The target was a DUF86 domain-containing protein.

Target sequence: MVYFIRARSYFKYVQDLLKDLHLYKTKPEEFRKKAREIFQTGLKALWSLSQITPPDHPPSFQEIWQKALESVDPEDQEVLLEAKKIVFSEDKEIDEVFNTLKNFSSVIQKTLKPIL

Starting nanobody, numbered sequentially along the chain: QWQLVESGGGLVQAGGSLRLSCTASGFPGPVDRMGWYRQTAGNEREWVAFISGDFFPTYADSVEGRFTISRDNAKNTVYLQMNSLKPEDTAVYYCAALLKRPSTGKEVIYWGQGTPVTVSS

Predicted starting complex, target first:
Amino acid sequence: MVYFIRARSYFKYVQDLLKDLHLYKTKPEEFRKKAREIFQTGLKALWSLSQITPPDHPPSFQEIWQKALESVDPEDQEVLLEAKKIVFSEDKEIDEVFNTLKNFSSVIQKTLKPIL
Amino acid sequence: QWQLVESGGGLVQAGGSLRLSCTASGFPGPVDRMGWYRQTAGNEREWVAFISGDFFPTYADSVEGRFTISRDNAKNTVYLQMNSLKPEDTAVYYCAALLKRPSTGKEVIYWGQGTPVTVSS
């Protein structure tokens, strides 16, 4: 099983979703759904970097989150933390959510650069 | 008494689709994660797909991209949409609920009765 291919595929999907996210600025419910999907997919991209063999048990969110956090440079962990906060927040402005997810995507790109 | 009530199995041709559902009730605490395992004769159960709340789906490598799990927390119901089915997807599909035991913090698996799925070539 080739987890680097899976990480690249997840990141491609993050980029595609983020590229179209502005189309939902007038549709808050759909915008937030897409924002959550970007966050979920980005975490899976980072988590896939640490995979060697298929999991024999369904991984929990906390397990995936912890592996994603460990995969990025310490200076970039703050970006993941902010993305987590904003995706679960109902009262943040759409532009703030969008900018946070752009930063999140940039950290993923930086982290995956050796295998892109 | 807790229950996991499954439905949606059956016989389908390769390339076809099925939708499974599972409703949880009567559990002593919050059901954090719900999903499916599957089992062929003579083998151990293997996980297929799980979701935490209604938010975070995960999939075994063999079904990634073909299966979609979703959850309606108001109904405590989880759904598995199985597309592009292959003969190797033939198995008994078991709904599973994962709960943390308060005394130990360990996750305990609770099993449904199983729903047969047969994919003919």

All structures and effects were computed rather than measured, with each effect obtained by comparing predicted interfaces.

## Step 1: positions 29 and 98

Changing binder glycine 29 and leucine 98 to isoleucine was predicted to help binding. In CDR3, Leu98 had only grazed target Pro58, whereas Ile98 packed against it, as did framework Tyr37. Binder Glu107 also came near the like-charged target Glu63. Position 29 in CDR1 made no lasting contact in either form, so better enclosure of the proline was a plausible cause, although neither mutation was tested alone. This variant became the parent sequence.

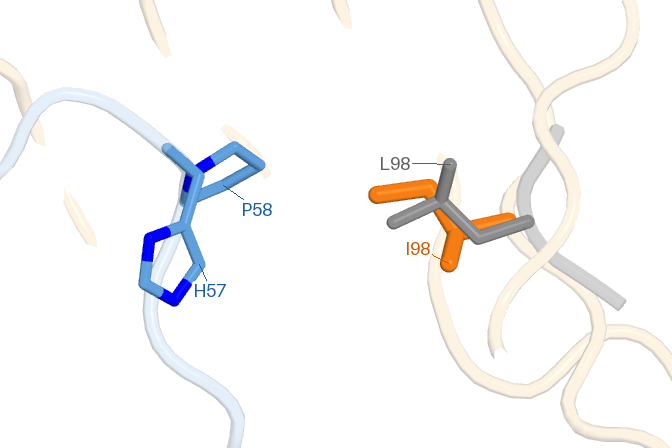
Leucine 98 to isoleucine beside target His57 and Pro58, with the old side chain gray, the new one orange and target residues blue. Each close-up shows one of several predicted models, with close polar atoms joined by dashes; a bond that most other predictions lack is treated as absent in the text.

## Step 2: positions 56 and 98

Given phenylalanine 56 to histidine and isoleucine 98 to phenylalanine, the variant was expected to bind far less well than the parent sequence. Binder Phe56 in CDR2 had rested against target Gln40, Phe61 and Ile64, and binder Ile98 against target Pro58. The variant could not be placed reliably. A polar ring may have suited the largely hydrophobic patch poorly, or the bulkier residue 98 may have crowded the proline.

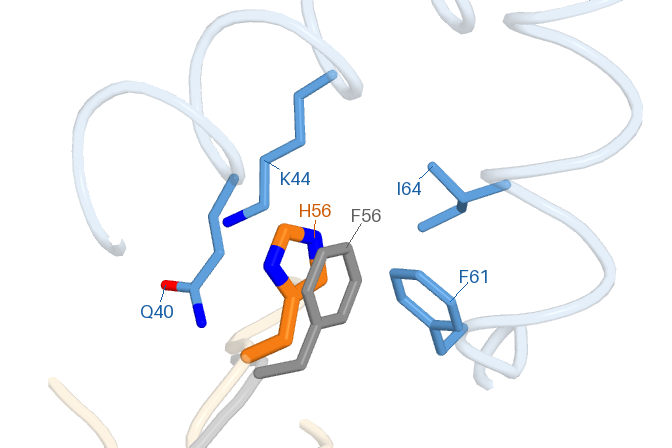
Phenylalanine 56 to histidine, overlaid on the parent pose near target Gln40, Phe61 and Ile64.

## Step 3: positions 33 and 58

With arginine 33 to tyrosine and threonine 58 to alanine, predicted affinity was far lower than for the parent sequence. Binder Arg33 in CDR1 had hydrogen-bonded to the backbone of target Pro58 and lain against target Ser60, while binder Thr58 in CDR2 had touched target Pro59. No dependable complex emerged, perhaps because two holds on the same loop were weakened together.

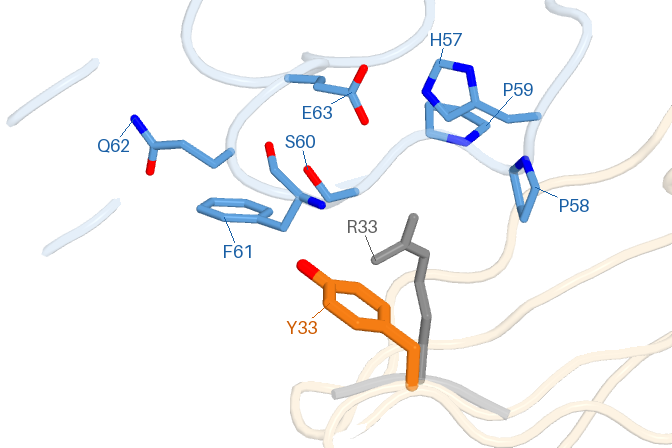
Arginine 33 to tyrosine, overlaid on the parent pose beside target His57 through Glu63.

## Step 4: positions 33 and 54

Modelled binding after arginine 33 to lysine and aspartate 54 to tyrosine was far worse than that of the parent sequence, and the binding mode became uncertain. Lysine kept the charge but lacked the guanidinium group, a good partner for the target's backbone carbonyls. Binder Asp54 in CDR2 had only brushed target Gln40 and Phe88, though a large ring there could also have interfered.

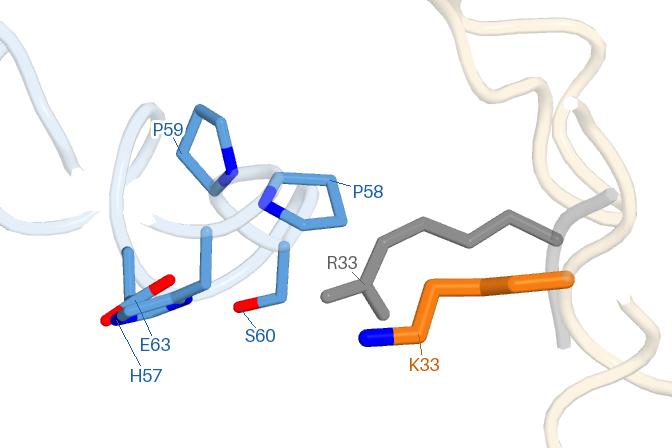
Arginine 33 to lysine near target Pro58, Pro59 and Ser60.

## Step 5: positions 56 and 58

Changing phenylalanine 56 to tyrosine and threonine 58 to proline was predicted to hurt binding severely. The original residues had covered the patch around target Phe61 and the nearby Pro59, but their replacements could not be located with confidence. Burying a hydroxyl may have been costly, and proline, which lacks an amide hydrogen, may have distorted the CDR2 backbone.

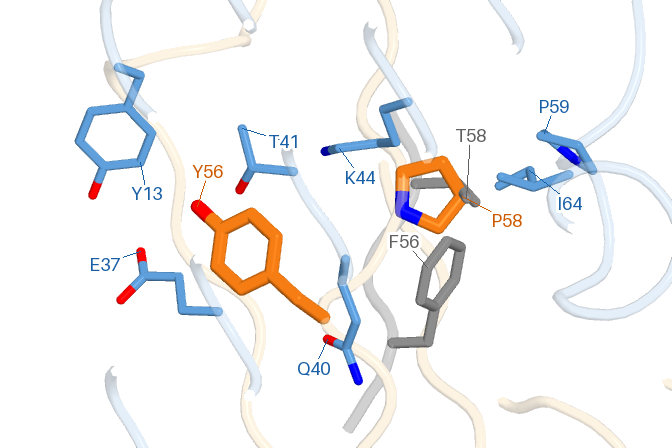
Phenylalanine 56 to tyrosine and threonine 58 to proline, with target Gln40, Lys44, Pro59 and Ile64.

## Step 6: positions 58 and 107

Given threonine 58 to valine and glutamate 107 to leucine, binding was expected to fall short of the parent sequence. Binder Val58 still met target Pro59, while Leu107 in CDR3 removed the like-charge pairing with target Glu63 but found no stable partner. Binder Phe55 and Phe56 gained contacts with target Phe88 and Leu43, respectively, whereas binder Tyr37 and Trp47 lost theirs with target Pro58 and Asp56. The looser framework packing may have outweighed the gains.

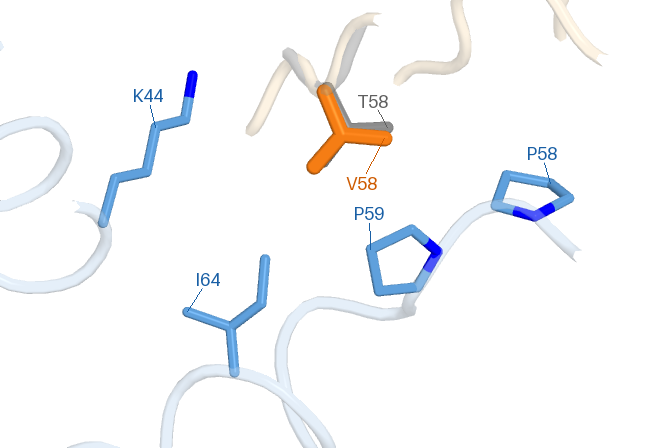
Threonine 58 to valine among target Lys44, Pro58, Pro59 and Ile64.

## Step 7: positions 55 and 58

With phenylalanine 55 to glycine and threonine 58 to valine, predicted affinity was higher than for the parent sequence. Binder residue 55 in CDR2 kept its backbone hydrogen bond to target Gln40, and binder residue 58 stayed against target Pro59, so the contacts did not explain the gain. Glycine may have eased the CDR2 turn, and valine offered a wholly nonpolar surface, although it had also appeared in the poorer variant of step 6. Both mutations were carried into the new parent sequence.

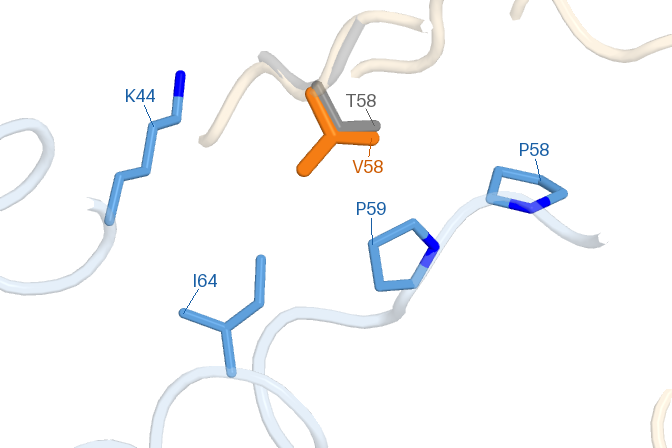
Threonine 58 to valine beside target Pro59, with Lys44, Pro58 and Ile64 of the target also drawn.

## Step 8: positions 57 and 107

Computed binding after proline 57 to leucine and glutamate 107 to arginine was worse than that of the parent sequence. Binder Leu57 retained the backbone hydrogen bond to target Lys44, and residue 107 exchanged its proximity to target Glu63 for contact with target His57. However, binder Gly55 lost its bond to target Gln40, and binder Phe56 parted from target Lys44. The rigid proline may have held CDR2 in shape for both interactions.

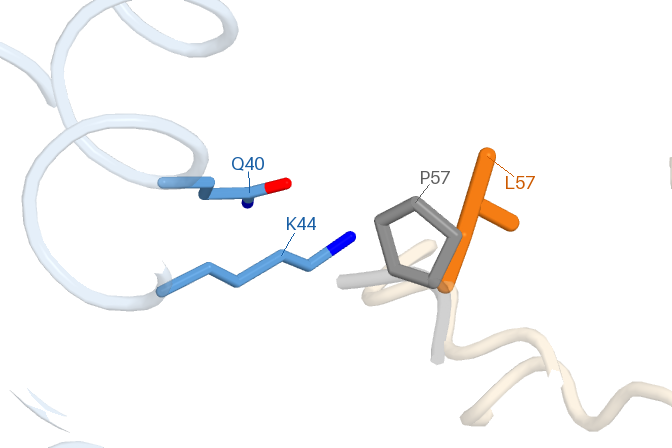
Proline 57 to leucine near target Gln40 and Lys44.

## Step 9: positions 28 and 33

Changing proline 28 to threonine and arginine 33 to tyrosine was predicted to hurt binding. Position 28 in CDR1 had no persistent contact before or after. Binder Tyr33 leaned on target Pro58 and bonded to the backbone of target Pro59, replacing the arginine's bond to Pro58 and contact with Ser60. This appeared to be an inferior way of holding the loop, although an indirect effect of Thr28 remained possible.

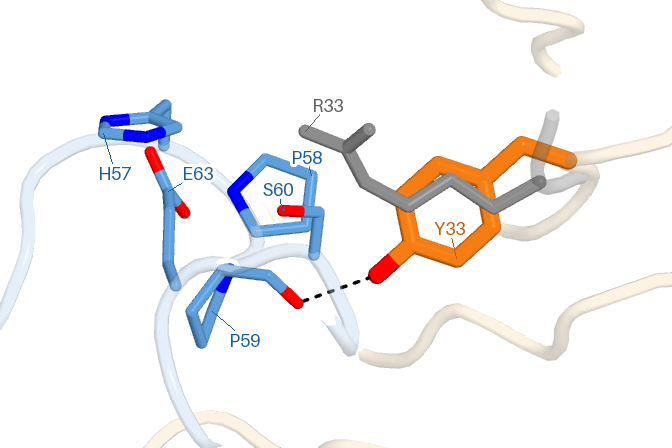
Arginine 33 to tyrosine beside target Pro58, Pro59 and Ser60.

## Step 10: positions 33 and 100

Given arginine 33 to phenylalanine and lysine 100 to leucine, the variant was expected to trail the parent sequence in binding by a wide margin. It adopted no trustworthy orientation on the target. Phenylalanine could not supply the arginine's hydrogen bond, a likely cost. Binder Lys100 in CDR3 had merely skimmed target Ser60 and Gln62, but these polar neighbours may also have suited leucine poorly.

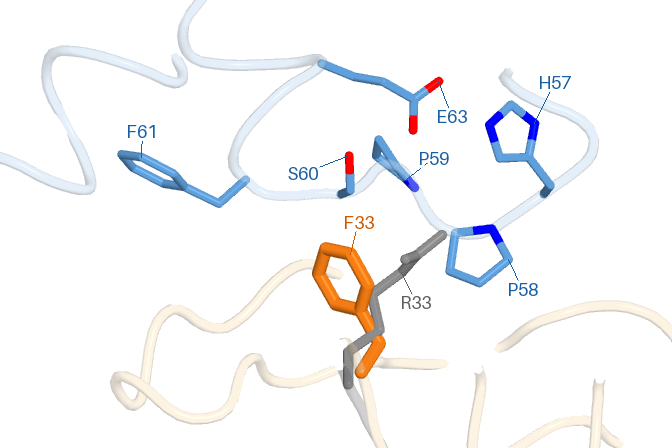
Arginine 33 to phenylalanine, overlaid on the parent pose near target Pro58, Pro59 and Ser60.

## Step 11: positions 32 and 33

With aspartate 32 to arginine and arginine 33 to asparagine, predicted affinity fell far below that of the parent sequence. Binder Asp32 had made only glancing contact with target Ser60, and the new complex was too uncertain to interpret. Asparagine was probably too short to reach the target backbone, and an arginine one position earlier in CDR1 did not compensate.

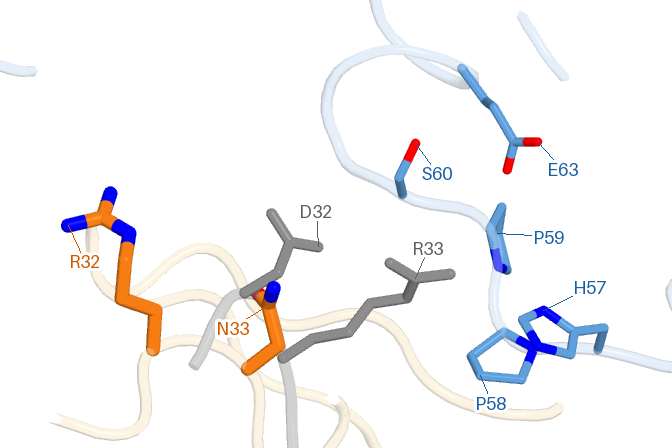
Aspartate 32 to arginine and arginine 33 to asparagine near target Pro58, Ser60 and Glu63.

## Step 12: positions 33 and 57

Modelled binding after arginine 33 to phenylalanine and proline 57 to threonine was far worse than that of the parent sequence. Binder Phe33 touched target Pro58 and Ser60 without hydrogen-bonding. Binder Thr57 kept the backbone bond to target Lys44 and added one from its side chain, but binder Gly55 lost its bond to target Gln40. The new contacts, including those of framework Asp61 with target Tyr3, apparently could not replace the original bonds.

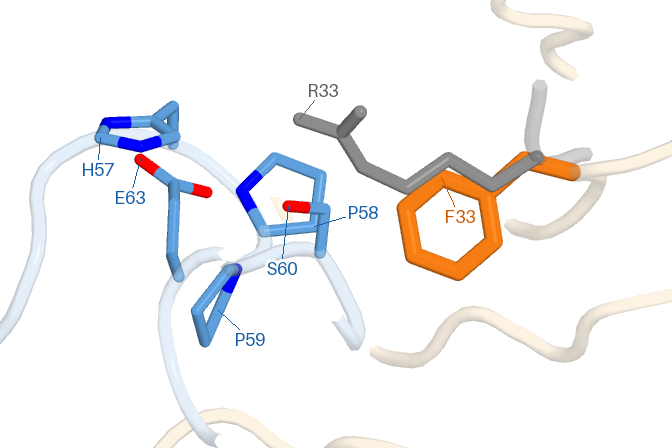
Arginine 33 to phenylalanine beside target Pro58 and Ser60.

## Step 13: positions 50 and 56

Changing phenylalanine 50 to isoleucine and phenylalanine 56 to leucine was predicted to weaken binding greatly. Both CDR2 positions kept their partners: target Pro58 for Ile50, and target Gln40, Lys44, Phe61 and Ile64 for Leu56. The backbone bond to target Gln40 moved from binder Gly55 to Asp54, and framework Glu64 lost its packing against target Tyr10. The smaller aliphatic groups probably covered the same surfaces less fully than the rings.

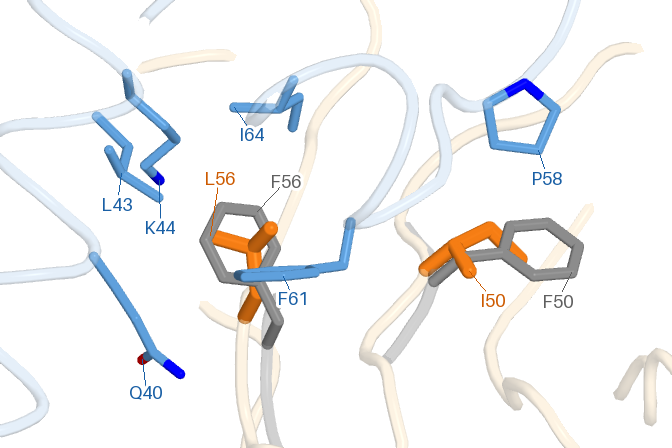
Phenylalanine 50 to isoleucine and phenylalanine 56 to leucine, with target Gln40, Lys44, Pro58, Phe61 and Ile64.

## Step 14: positions 50 and 100

Given phenylalanine 50 to tyrosine and lysine 100 to alanine, the variant was expected to bind much more weakly than the parent sequence. Binder Tyr50 remained against target Pro58, while Ala100 gave up the lysine's faint contacts with target Ser60 and Gln62. These small differences did not account for so large a loss, although a buried, unpaired hydroxyl was one possibility.

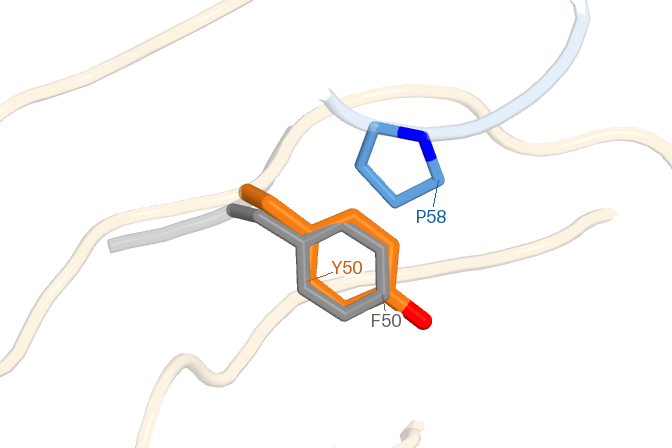
Phenylalanine 50 to tyrosine beside target Pro58.

## Step 15: positions 56 and 100

With phenylalanine 56 to tyrosine and lysine 100 to histidine, computed affinity was far lower than for the parent sequence. The nanobody shifted on the target. Its Tyr56 left the patch around target Phe61 and scarcely reached target Ile52, while its His100 settled against target Arg6. Together with step 5, this suggested that the patch tolerated a hydroxyl poorly, though neither step isolated the mutation.

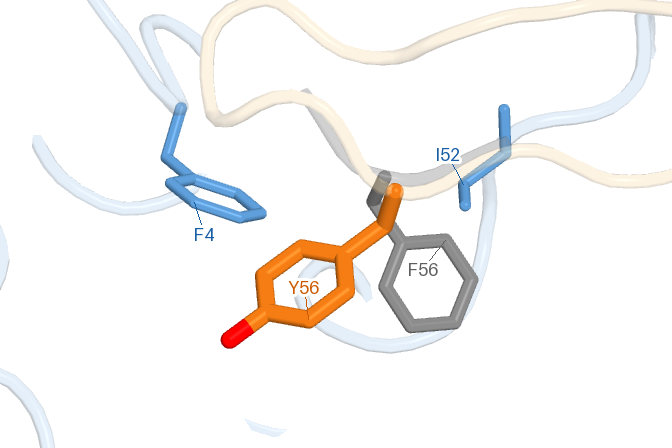
Phenylalanine 56 to tyrosine near target Phe4 and Ile52, with the parent binder overlaid on the new pose.

## Step 16: positions 54 and 58

Predicted binding after aspartate 54 to proline and valine 58 to alanine was far worse than that of the parent sequence. Binder residue 54 lost a marginal contact with target Phe88, and binder Ala58 still touched target Pro59, so the contacts explained little. Proline may have strained the CDR2 turn, or alanine may have left space unfilled.

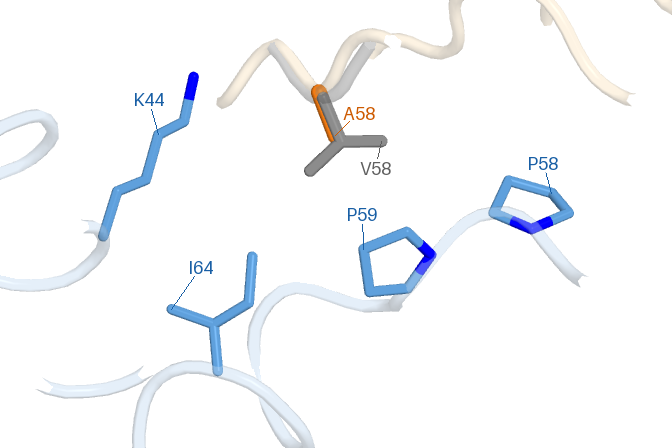
Valine 58 to alanine among target Lys44, Pro58, Pro59 and Ile64.

## Step 17: positions 98 and 100

Changing isoleucine 98 to tryptophan and lysine 100 to arginine was predicted to hurt binding. Binder Trp98 kept the contact with target Pro58 and extended to target His57, while Arg100 lost the light touch on target Ser60 and Gln62. As in step 2, an aromatic residue at 98 accompanied a decline, suggesting that fit mattered more there than size.

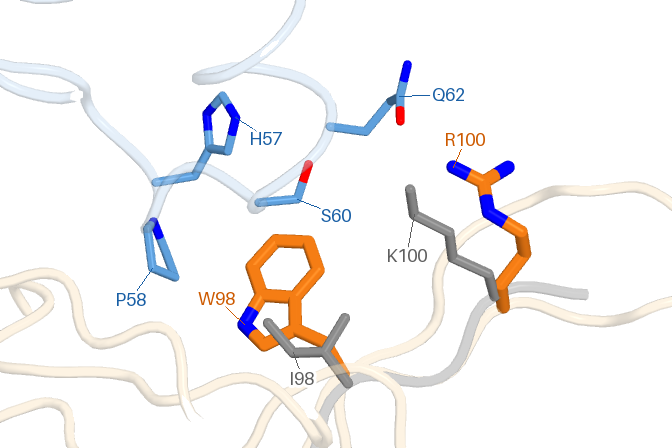
Isoleucine 98 to tryptophan and lysine 100 to arginine, with target His57, Pro58, Ser60 and Gln62.

## Step 18: positions 33 and 55

Given arginine 33 to leucine and glycine 55 to serine, binding was expected to fall far short of the parent sequence. Binder Ser55 preserved the backbone bond to target Gln40. Binder Leu33 lay against target Pro58 but lost the hydrogen bond to it and the contact with target Ser60. That loss was the likelier cause, though serine may also have restricted the turn.

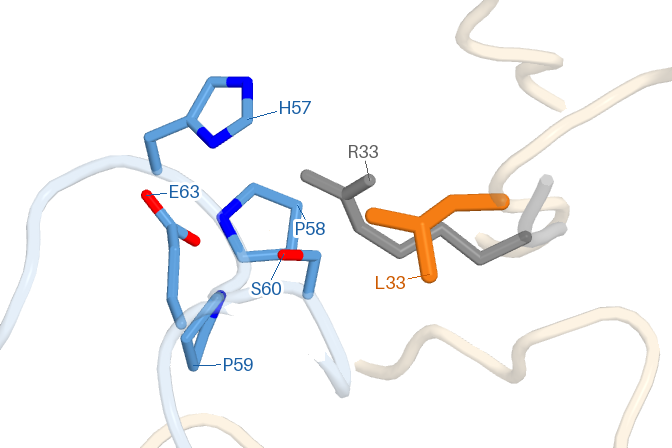
Arginine 33 to leucine near target Pro58, Pro59 and Ser60.

## What the predictions favored

The best variant in the series came from step 7 and was predicted to bind far better than the start, with a confidently modelled interface. It carried glycine 29 to isoleucine, phenylalanine 55 to glycine, threonine 58 to valine and leucine 98 to isoleucine.

Final sequence: QWQLVESGGGLVQAGGSLRLSCTASGFPIPVDRMGWYRQTAGNEREWVAFISGDGFPVYADSVEGRFTISRDNAKNTVYLQMNSLKPEDTAVYYCAAILKRPSTGKEVIYWGQGTPVTVSS

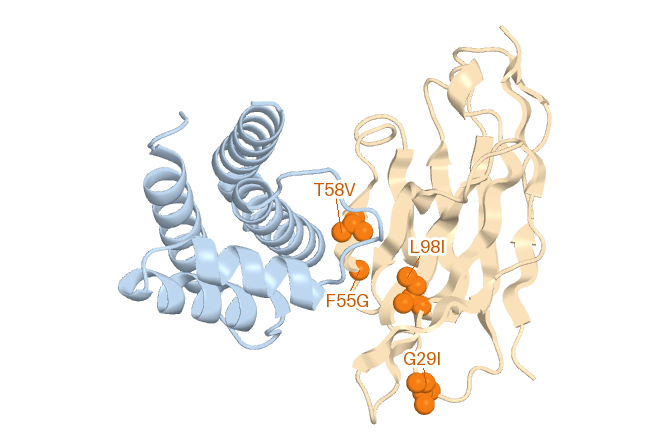
The final complex, with the target pale blue, the binder pale orange and side chains that differ from the start as orange spheres.

The predictions favored a binder that enclosed the target's proline-rich loop while hydrogen-bonding to its backbone. Binder Tyr37, Trp47, Phe50 and Ile98 surrounded target Pro58, and binder Val58 covered target Pro59. Binder Arg33 and Trp47 supplied the bonds, to target Pro58 and Pro55 respectively. On the neighbouring helices, binder Phe56 provided a nonpolar ring, flanked by Gly55 and Pro57, whose backbones bonded to target Gln40 and Lys44. Framework Asp61 added a salt bridge to target Arg6, and framework Glu64 a hydrogen bond to target Tyr10.

Because mutations came in pairs, preferences at single positions remained inferences. They pointed to arginine at binder position 33, phenylalanine at 50 and 56, glycine at 55, proline at 57, and branched aliphatic residues at 58 and 98. They argued against replacing Arg33, even with lysine, against polar or aliphatic substitutes for the two phenylalanines, and against alanine or proline at 58 or large rings at 98. Even the like-charge pairing of binder Glu107 with target Glu63 was tolerated, and no variant that relieved it was predicted to bind better.